The target is a universal stress protein from Halorhabdus.

Target sequence: MQVLVGVGGTERSFGALEGALERARQAGDEVAVAVFDDPSATLTREQVRDRISTILEEYDRDVKLQDIDGDPGSQLVQVAENGEFDQLVLGDGNRTPMGKIQLDSIAQFVLFNSHVTVKLVR

Starting binder sequence: SIYKDLPNGPSTVALYDIPVVKEGGTINYLIRMNPSAEFDPSLSLEEQKRELRRFLEENRDRIIRIAGLTEEEFAEVAKDIVDLLEILTQ

Predicted starting complex, target first:
């Protein structure tokens, strides 16, 4: 399976990458990473890339990494479709204090504008 | 090819399929458009939610068994799937 992981610099997005790499080791998935600026994250693009490099070393993996500029939602759709990925993995699915599941605007944009399967990693 | 190892969705009554996967004790959701949806497009959102709840309850035991859920986890998943449908069908 070809899996694209969107990493925007939240802890949830790093956890999504780790989960995808672990599944890839067990199931033989091909993993690629798309790096974008998530306005909810506090890390710079350089810090996000450094963290990704550390994670990849821990998993002893070398994956295709692509920087995304411009609108994250539209660019993630373009990368996922052009690369014919089976799945886009995003760190999302937080709950409100009342326990209701949420989707951020990036995940909603992708789902409204593409047929790609989106995996929400909570 | 096509990723299809989650027989605990899709819902035939909704525009989106939302299978679940339990990985490392965490329940994650896979969301995709359902090209084979066999639902009445004239249904209101509340009618769609009612039909989805009915579908989930009718398939409760199968979903629990295949996804490896507890009864409490199924209740959470069922609520989440209905809430996700609402978000996606605005």
């Amino acid at each position: 399976m070809q899996v694209l992981v969107g990493v925007g610099g939240t802890e949830r997005s790093f956890g999504a990458l780790e989960g995808a790499l672990e599944r890839a080791r067990q199931a033989g998935d091909e993993v690629a990473v798309a790096v974008f600026d998530d306005p909810s994250a506090t890390l710079t693009r350089e810090q996000v890339r450094d963290r990704i490099s550390t994670i990849l070393e821990e998993y002893d993996r070398d994956v295709k990494l692509q920087d995304i500029d411009g609108d994250p939602g539209s660019q993630l759709v373009q990368v996922a479709e052009n690369g014919e990925f089976d799945q886009l993995v995003l760190g999302d699915g937080n709950r409100t204090p009342m326990g209701k599941i949420q989707l951020d605007s990036i995940a909603q944009f992708v789902l409204f504008n593409s047929h790609v399967t989106v995996k929400l990693v909570r | 090819s096509i990723y299809k190892d989650l027989p605990n969705g899709p819902s035939t009554v909704a525009l989106y399929d939302i299978p679940v996967v339990k990985e490392g004790g965490t329940i994650n959701y896979l969301i995709r458009m359902n090209p084979s949806a066999e639902f009445d497009p004239s249904l209101s959102l509340e009618e769609q939610k009612r039909e989805l709840r009915r579908f989930l309850e009718e398939n409760r035991d199968r979903i629990i068994r295949i996804a490896g859920l507890t009864e409490e986890e199924f209740a959470e998943v069922a609520k989440d799937i209905v809430d996700l449908l609402e978000i996606l069908t605005q």

Both the structures and the effects of each mutation are computed predictions, not measurements.

Problem: What happens when the binder takes Y29N in its second strand and E86D in its second helix?

Solution: Predicted binding is far weaker, and the starting design remains the running best. There, Y29 lies against the target's I101 and R122 and pairs its backbone with L120, while binder E86 forms a salt bridge to target K100. Both replacements are shorter and may not reach their partners, but the variant cannot be placed reliably enough to tell.

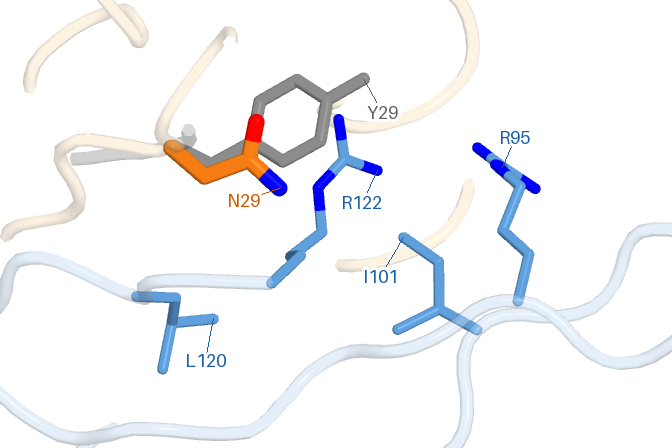
Y29N is shown near R95, I101, L120 and R122, with the old side chain gray, the new one orange and these target residues blue. Dashes in these pictures mark polar contacts in a single prediction; some don't hold up in repeat predictions, and the text doesn't count them.

Problem: How do D80N and L88I, both in the binder's second helix, fare?

Solution: Predicted affinity is much lower. Uncharged N80 still touches target I101 but gives up the salt bridge to R95. Binder I88 keeps target L111 and trades L103 for F112, and binder I27 loses its backbone hydrogen bond to target R122. The missing charge is a plausible cause, though neither mutation is tested alone.

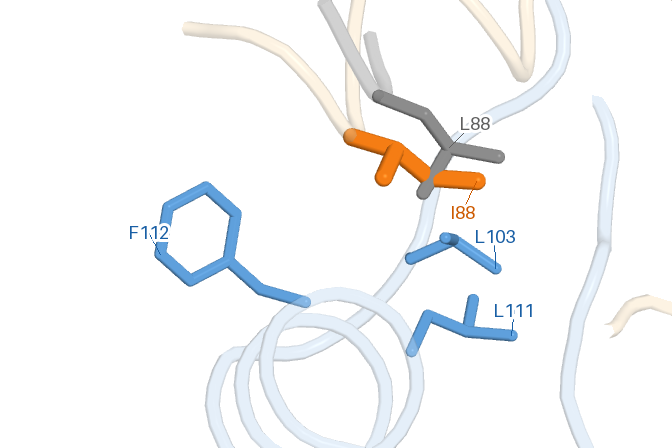
L88I is shown with target L103, L111 and F112.

Problem: What comes of pairing S1V, at the binder's N-terminus, with Y29M?

Solution: By the model, this variant is far less likely to bind. Position 1 makes no lasting contact either way. M29 preserves backbone pairing with target L120 but loses the ring's contacts with I101 and R122, and binder I27 and N28 lose their hydrogen bonds to target R122. A flexible methionine may be a poor substitute for a flat ring here.

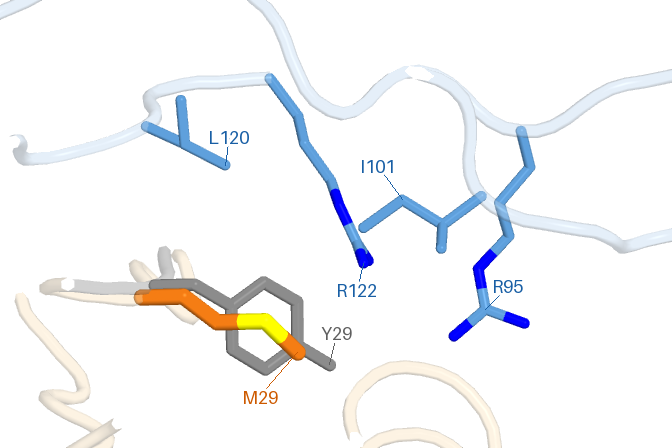
Y29M appears beside target R95, I101, L120 and R122.

Problem: What about N28K in the second strand with L88Y in the second helix?

Solution: Computed binding is much weaker. K28 lies along target K119 and V121, without asparagine's hydrogen bond to the R122 backbone. Binder Y88 leaves target L103 and L111 for F112. The whole binder shifts, and its Y16, I27 and R32 each lose a contact. Placing lysine beside lysine, or a bulky ring where leucine fits, could be responsible.

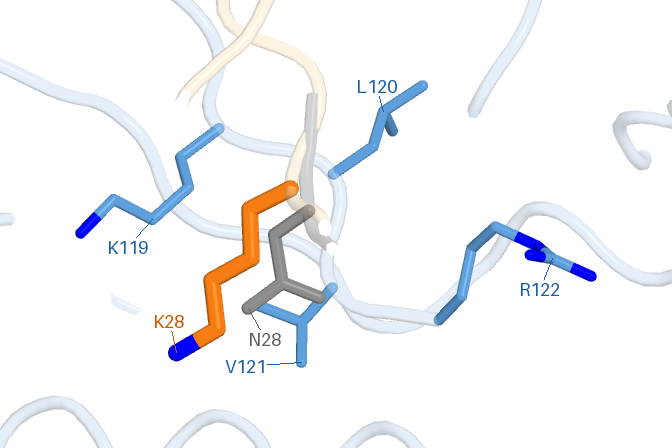
N28K is drawn with target K119, L120, V121 and R122.

Problem: How does the binder respond to N28H and R32I, both in its second strand?

Solution: Expected affinity drops sharply. In the running best, N28 touches target V121 and hydrogen-bonds to the R122 backbone, while binder R32 rests on target T117. The mutations introduce a ring and a branched hydrophobic side chain, but the prediction settles on no dependable arrangement that could explain their effects.

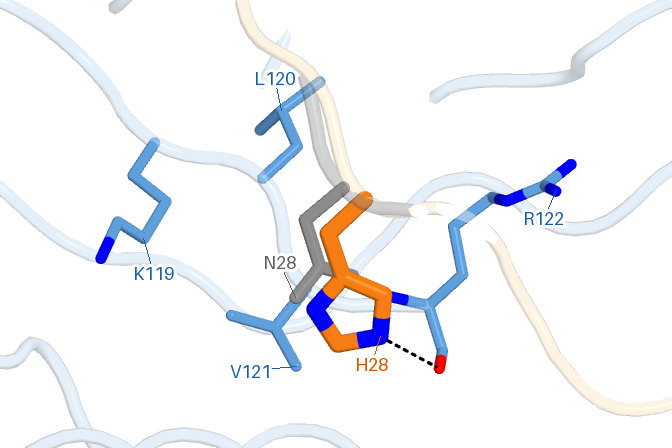
N28H is shown near target K119, L120, V121 and R122.

Problem: What do I87L and Q90L do at the binder's C-terminal end?

Solution: Predicted binding is about the same, so neither is kept. L87 retains target Q102 but lets go of L103 and Q108. Binder L90, lacking an amide, exchanges a hydrogen bond to target Q108 for contact with F112. That hydrophobic contact may offset the losses, which include binder N28's bond to target R122.

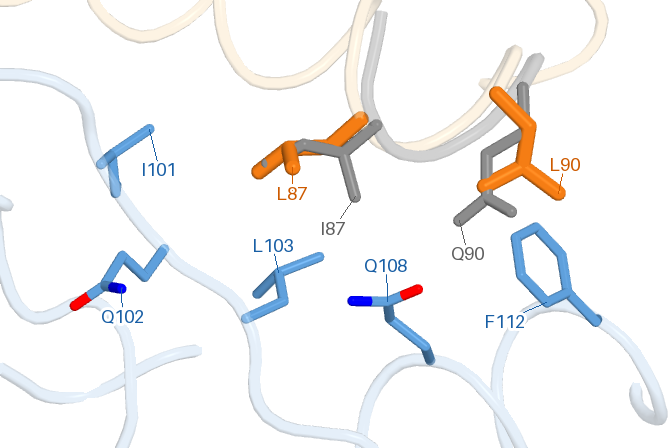
I87L and Q90L appear with target I101, Q102, L103, Q108 and F112.

Problem: Where do N28D and R32Y leave the design?

Solution: It is far less likely to bind, by the model. The variant has no trustworthy placement, so the fate of the old contacts with target V121, R122 and T117 is unknown. Aspartate lacks asparagine's hydrogen-bond donor, and tyrosine replaces a flexible, charged chain with a ring. Either could matter.

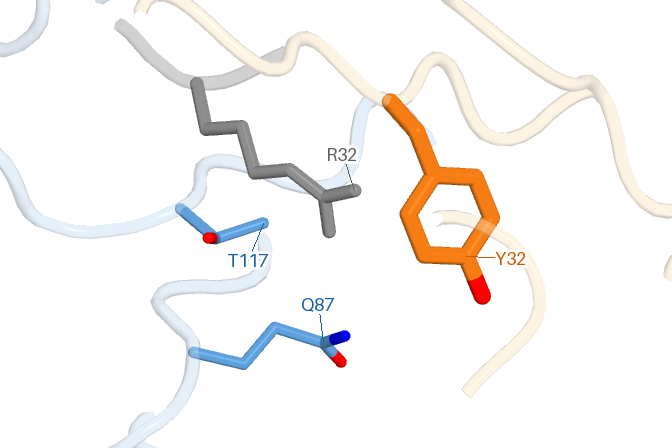
R32Y is shown near target Q87 and T117, with the variant laid onto the earlier design's pose.

Problem: What follows from two new tyrosines, E23Y in the first strand and Q90Y at the C-terminus?

Solution: Predicted affinity is lower. Y23 leans on target R23 but cannot reproduce glutamate's salt bridge to K119. Binder Y90 loses the hydrogen bond to target Q108 and finds no stable partner, while binder N28 and Y29 lose contacts with target R122. An acid probably suits position 23's basic surroundings better.

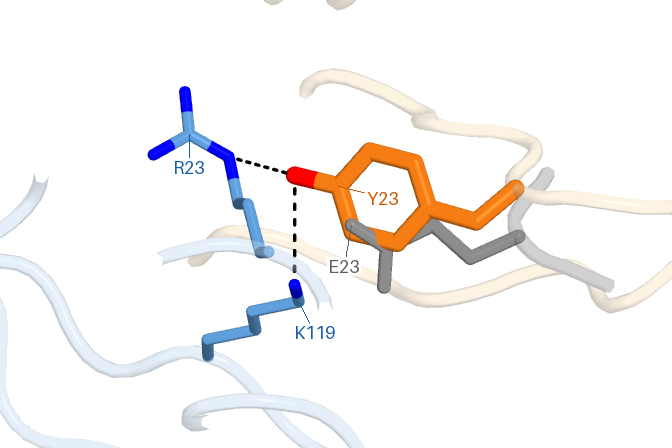
E23Y is drawn with target R23 and K119.

Problem: What is the effect of T26R and N28S in the second strand?

Solution: Predicted binding is stronger, and this variant becomes the running best. Where T26 has no consistent partner, the longer R26 reaches target G15, V121 and R122 and hydrogen-bonds to the R122 backbone. The small binder S28 gives up asparagine's hydrogen bond and sits against target K119 and V121. Binder I27's bond to target R122 becomes backbone to backbone.

Extended strand pairing may outweigh two losses: binder Y16's bond to target L111 and binder M33's contact with target H115. Neither mutation can be credited alone.

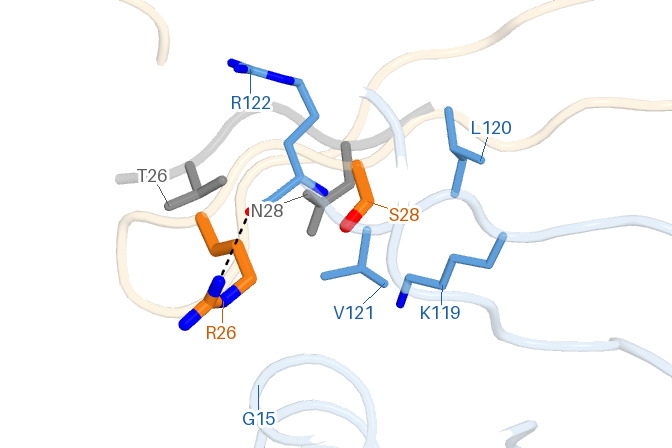
N28S and T26R appear with target G15, K119, L120, V121 and R122.

Problem: How do P19K in the first strand and S42T in a loop affect the binder?

Solution: Modelled affinity is higher, and both mutations join the running best. Neither position steadily touches the target, before or after. Elsewhere, binder Y16 settles against target L111 and recovers its hydrogen bond, and binder M33 gains target F112. Replacing proline restores a backbone NH and might relax the strand, but the contacts do not establish a cause.

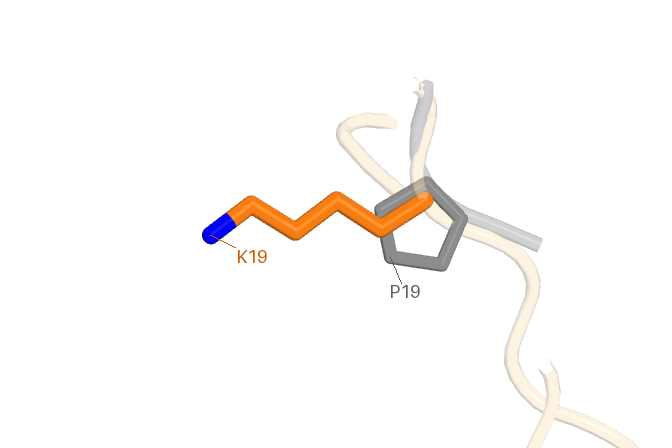
P19K is shown with no target residue close enough to draw.

Problem: What happens with M33K in the second strand and L85F in the second helix?

Solution: The computed likelihood of binding hardly moves, and the running best stands. M33 lies across target F112, N113, S114 and H115. Lysine keeps all but N113 and adds a hydrogen bond to the F112 backbone, so its long carbon chain seems to stand in for methionine. Binder position 85 has no regular contact in either form.

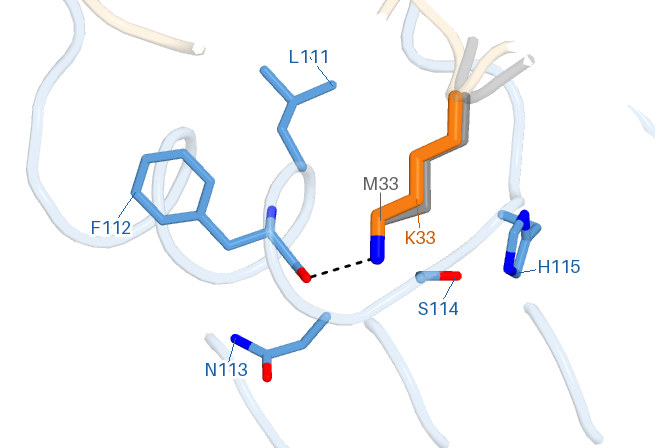
M33K is drawn with target L111, F112, N113, S114 and H115.

Problem: What if L85F is paired with Y16W, in the first strand?

Solution: Predicted affinity is essentially unchanged, and the pair is set aside. W16 covers target L111 and F112 but loses tyrosine's hydrogen bond to the L111 backbone, perhaps an even trade. Binder F85 still has no steady partner. Binder L88 gains target L103, while binder R32 loses target T117 and binder M33 loses target N113 and S114.

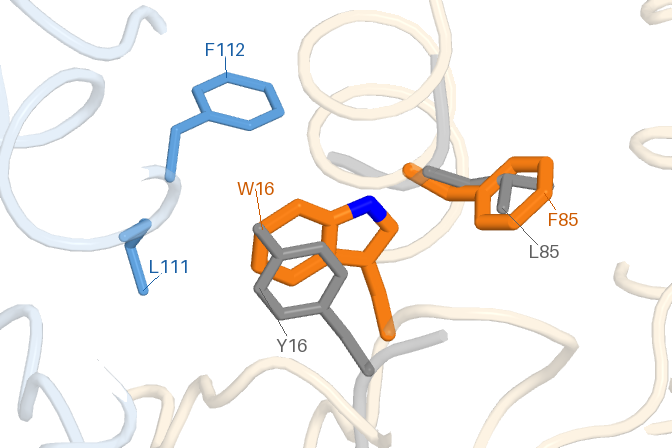
Y16W and L85F are shown with target L111 and F112.

Problem: How does Y16W fare alongside F55M, in the first helix?

Solution: Expected binding stays level, leaving the running best in place. Position 55 makes no persistent contact with either side chain. W16 again swaps its hydrogen bond for target F112, with the same losses at binder R32 and M33, while binder I87 and L88 pick up target Q102 and L103, respectively. Position 16 appears to accept either aromatic residue.

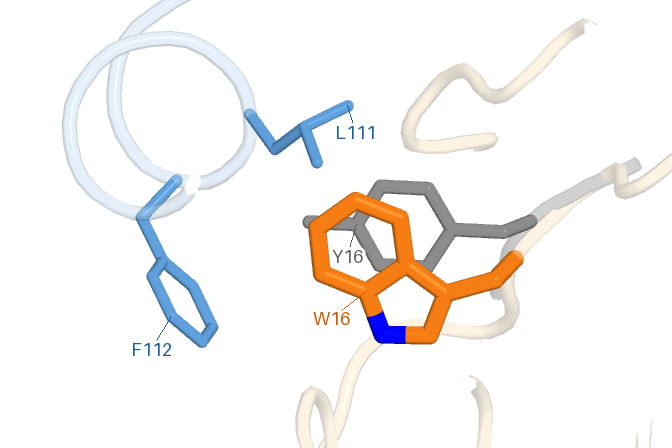
Y16W appears beside target L111 and F112.

Problem: What results from Y29W in the second strand and D80L in the second helix?

Solution: Predicted binding is far weaker. W29 keeps tyrosine's contacts, spreads onto target G93, L120 and R122, and hydrogen-bonds to the G93 backbone. Binder L80 stays on target I101 but loses the R95 salt bridge. Binder E76 now bridges to target R95 and R122, yet binder M33 loses target F112, N113 and S114.

Added contacts do not guarantee higher predicted affinity. The result fits a need for D80's charge, as with D80N, although the larger ring could also disturb the fit.

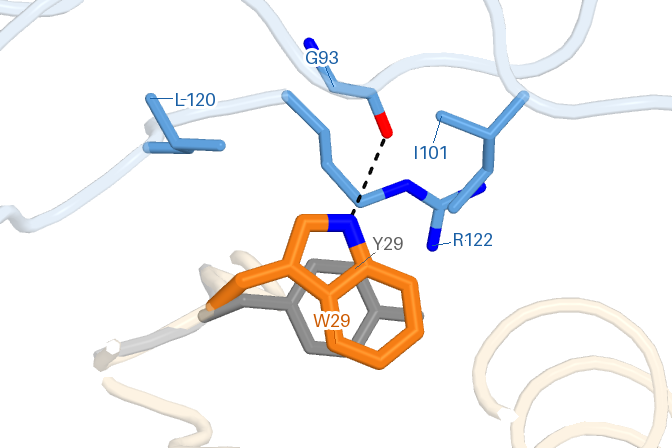
Y29W is drawn with target G93, I101, L120 and R122.

Problem: What does combining M33K with F55M do?

Solution: By the model, the variant is about as likely to bind as the running best, and it is not adopted. K33 again drops target N113, keeps F112, S114 and H115, and bonds to the F112 backbone. Binder M55 has no stable contact. This supports the idea that either long side chain serves at position 33.

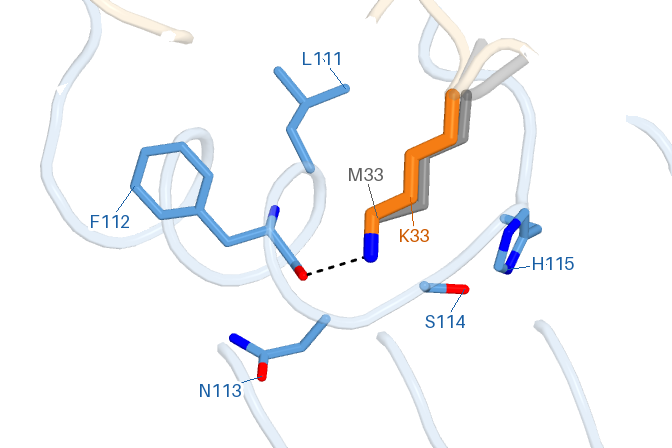
M33K appears with target L111, F112, N113, S114 and H115.

Problem: How do R26N in the second strand and K79E in the second helix play out?

Solution: Computed affinity is similar, so the running best holds. Its R26, which by now touches only target V121, gives way to an asparagine with no steady partner. Binder K79 merely grazes target M98, G99 and K100, and glutamate loses that. Binder S28 and Y29 also shed contacts, but binder I27 and E76 gain some with target R122, possibly compensating. Arginine at 26 thus looks dispensable in this setting.

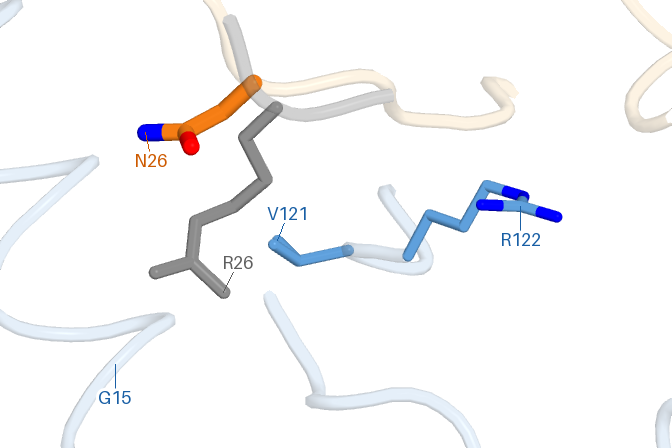
R26N is shown near target G15, V121 and R122.

Problem: What about I31M and R32H, neighbors in the second strand?

Solution: Predicted binding barely changes, and neither is carried forward. M31 keeps isoleucine's hydrophobic contacts with target L111 and L120 and its backbone pairing with V118. Binder H32 still rests on target T117. Target F112 passes from binder M33 to binder L88, and M33 also loses target N113 and S114. The preserved contacts at 31 and 32 probably explain the tolerance.

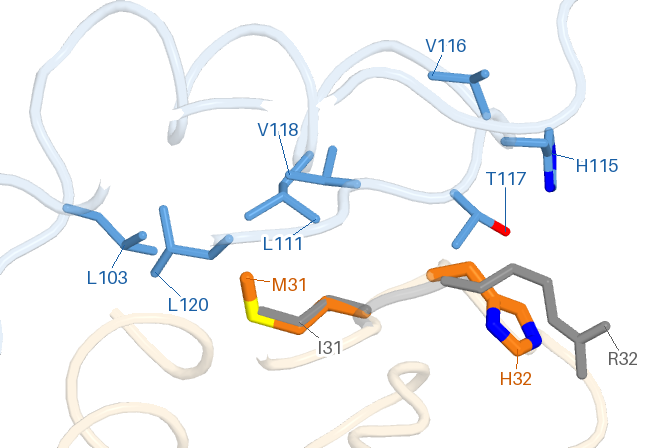
I31M and R32H appear with target L111, T117, V118, L120 and nearby residues.

The best design overall carries P19K, T26R, N28S and S42T. Its predicted binding is far stronger than the starting design's, and its interface is modelled with confidence.

Final binder sequence: SIYKDLPNGPSTVALYDIKVVKEGGRISYLIRMNPSAEFDPTLSLEEQKRELRRFLEENRDRIIRIAGLTEEEFAEVAKDIVDLLEILTQ

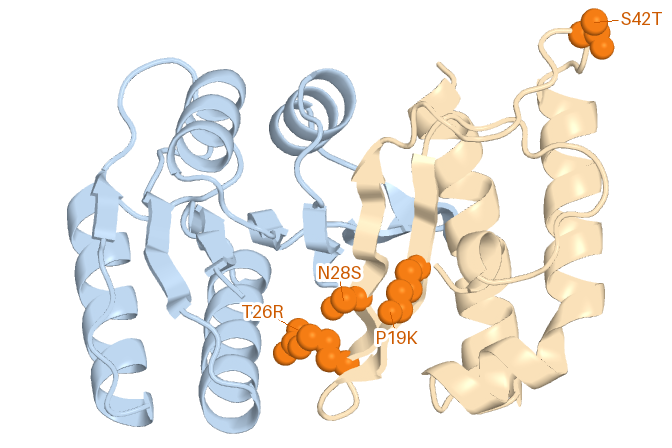
The final complex shows the target in pale blue, the binder in pale orange and the side chains that differ from the start as orange spheres.

Against this target, the predictions favor a binder strand that pairs with target V118 and L120, with tyrosine at binder position 29 and a hydrophobic isoleucine or methionine at 31. They favor a small serine at 28, introduced with arginine at 26, and the P19K and S42T pair away from the interface. An aromatic residue at binder position 16 and a long side chain at 33 suit the target stretch from L111 to H115.

Along the binder's second helix, aliphatic L84, I87 and L88 cover the target's hydrophobic I101, L103 and L111. Around them, the favored design sets acids against the target's basic residues: binder E23 with target R23 and K119, binder D80 with target R95, and binder E86 with target K100.

The predictions argue against replacing binder Y29, removing the charge at 23 or 80, putting lysine, histidine or aspartate at 28, or putting isoleucine or tyrosine at 88. Every variant changes two positions, so each of these preferences remains an inference.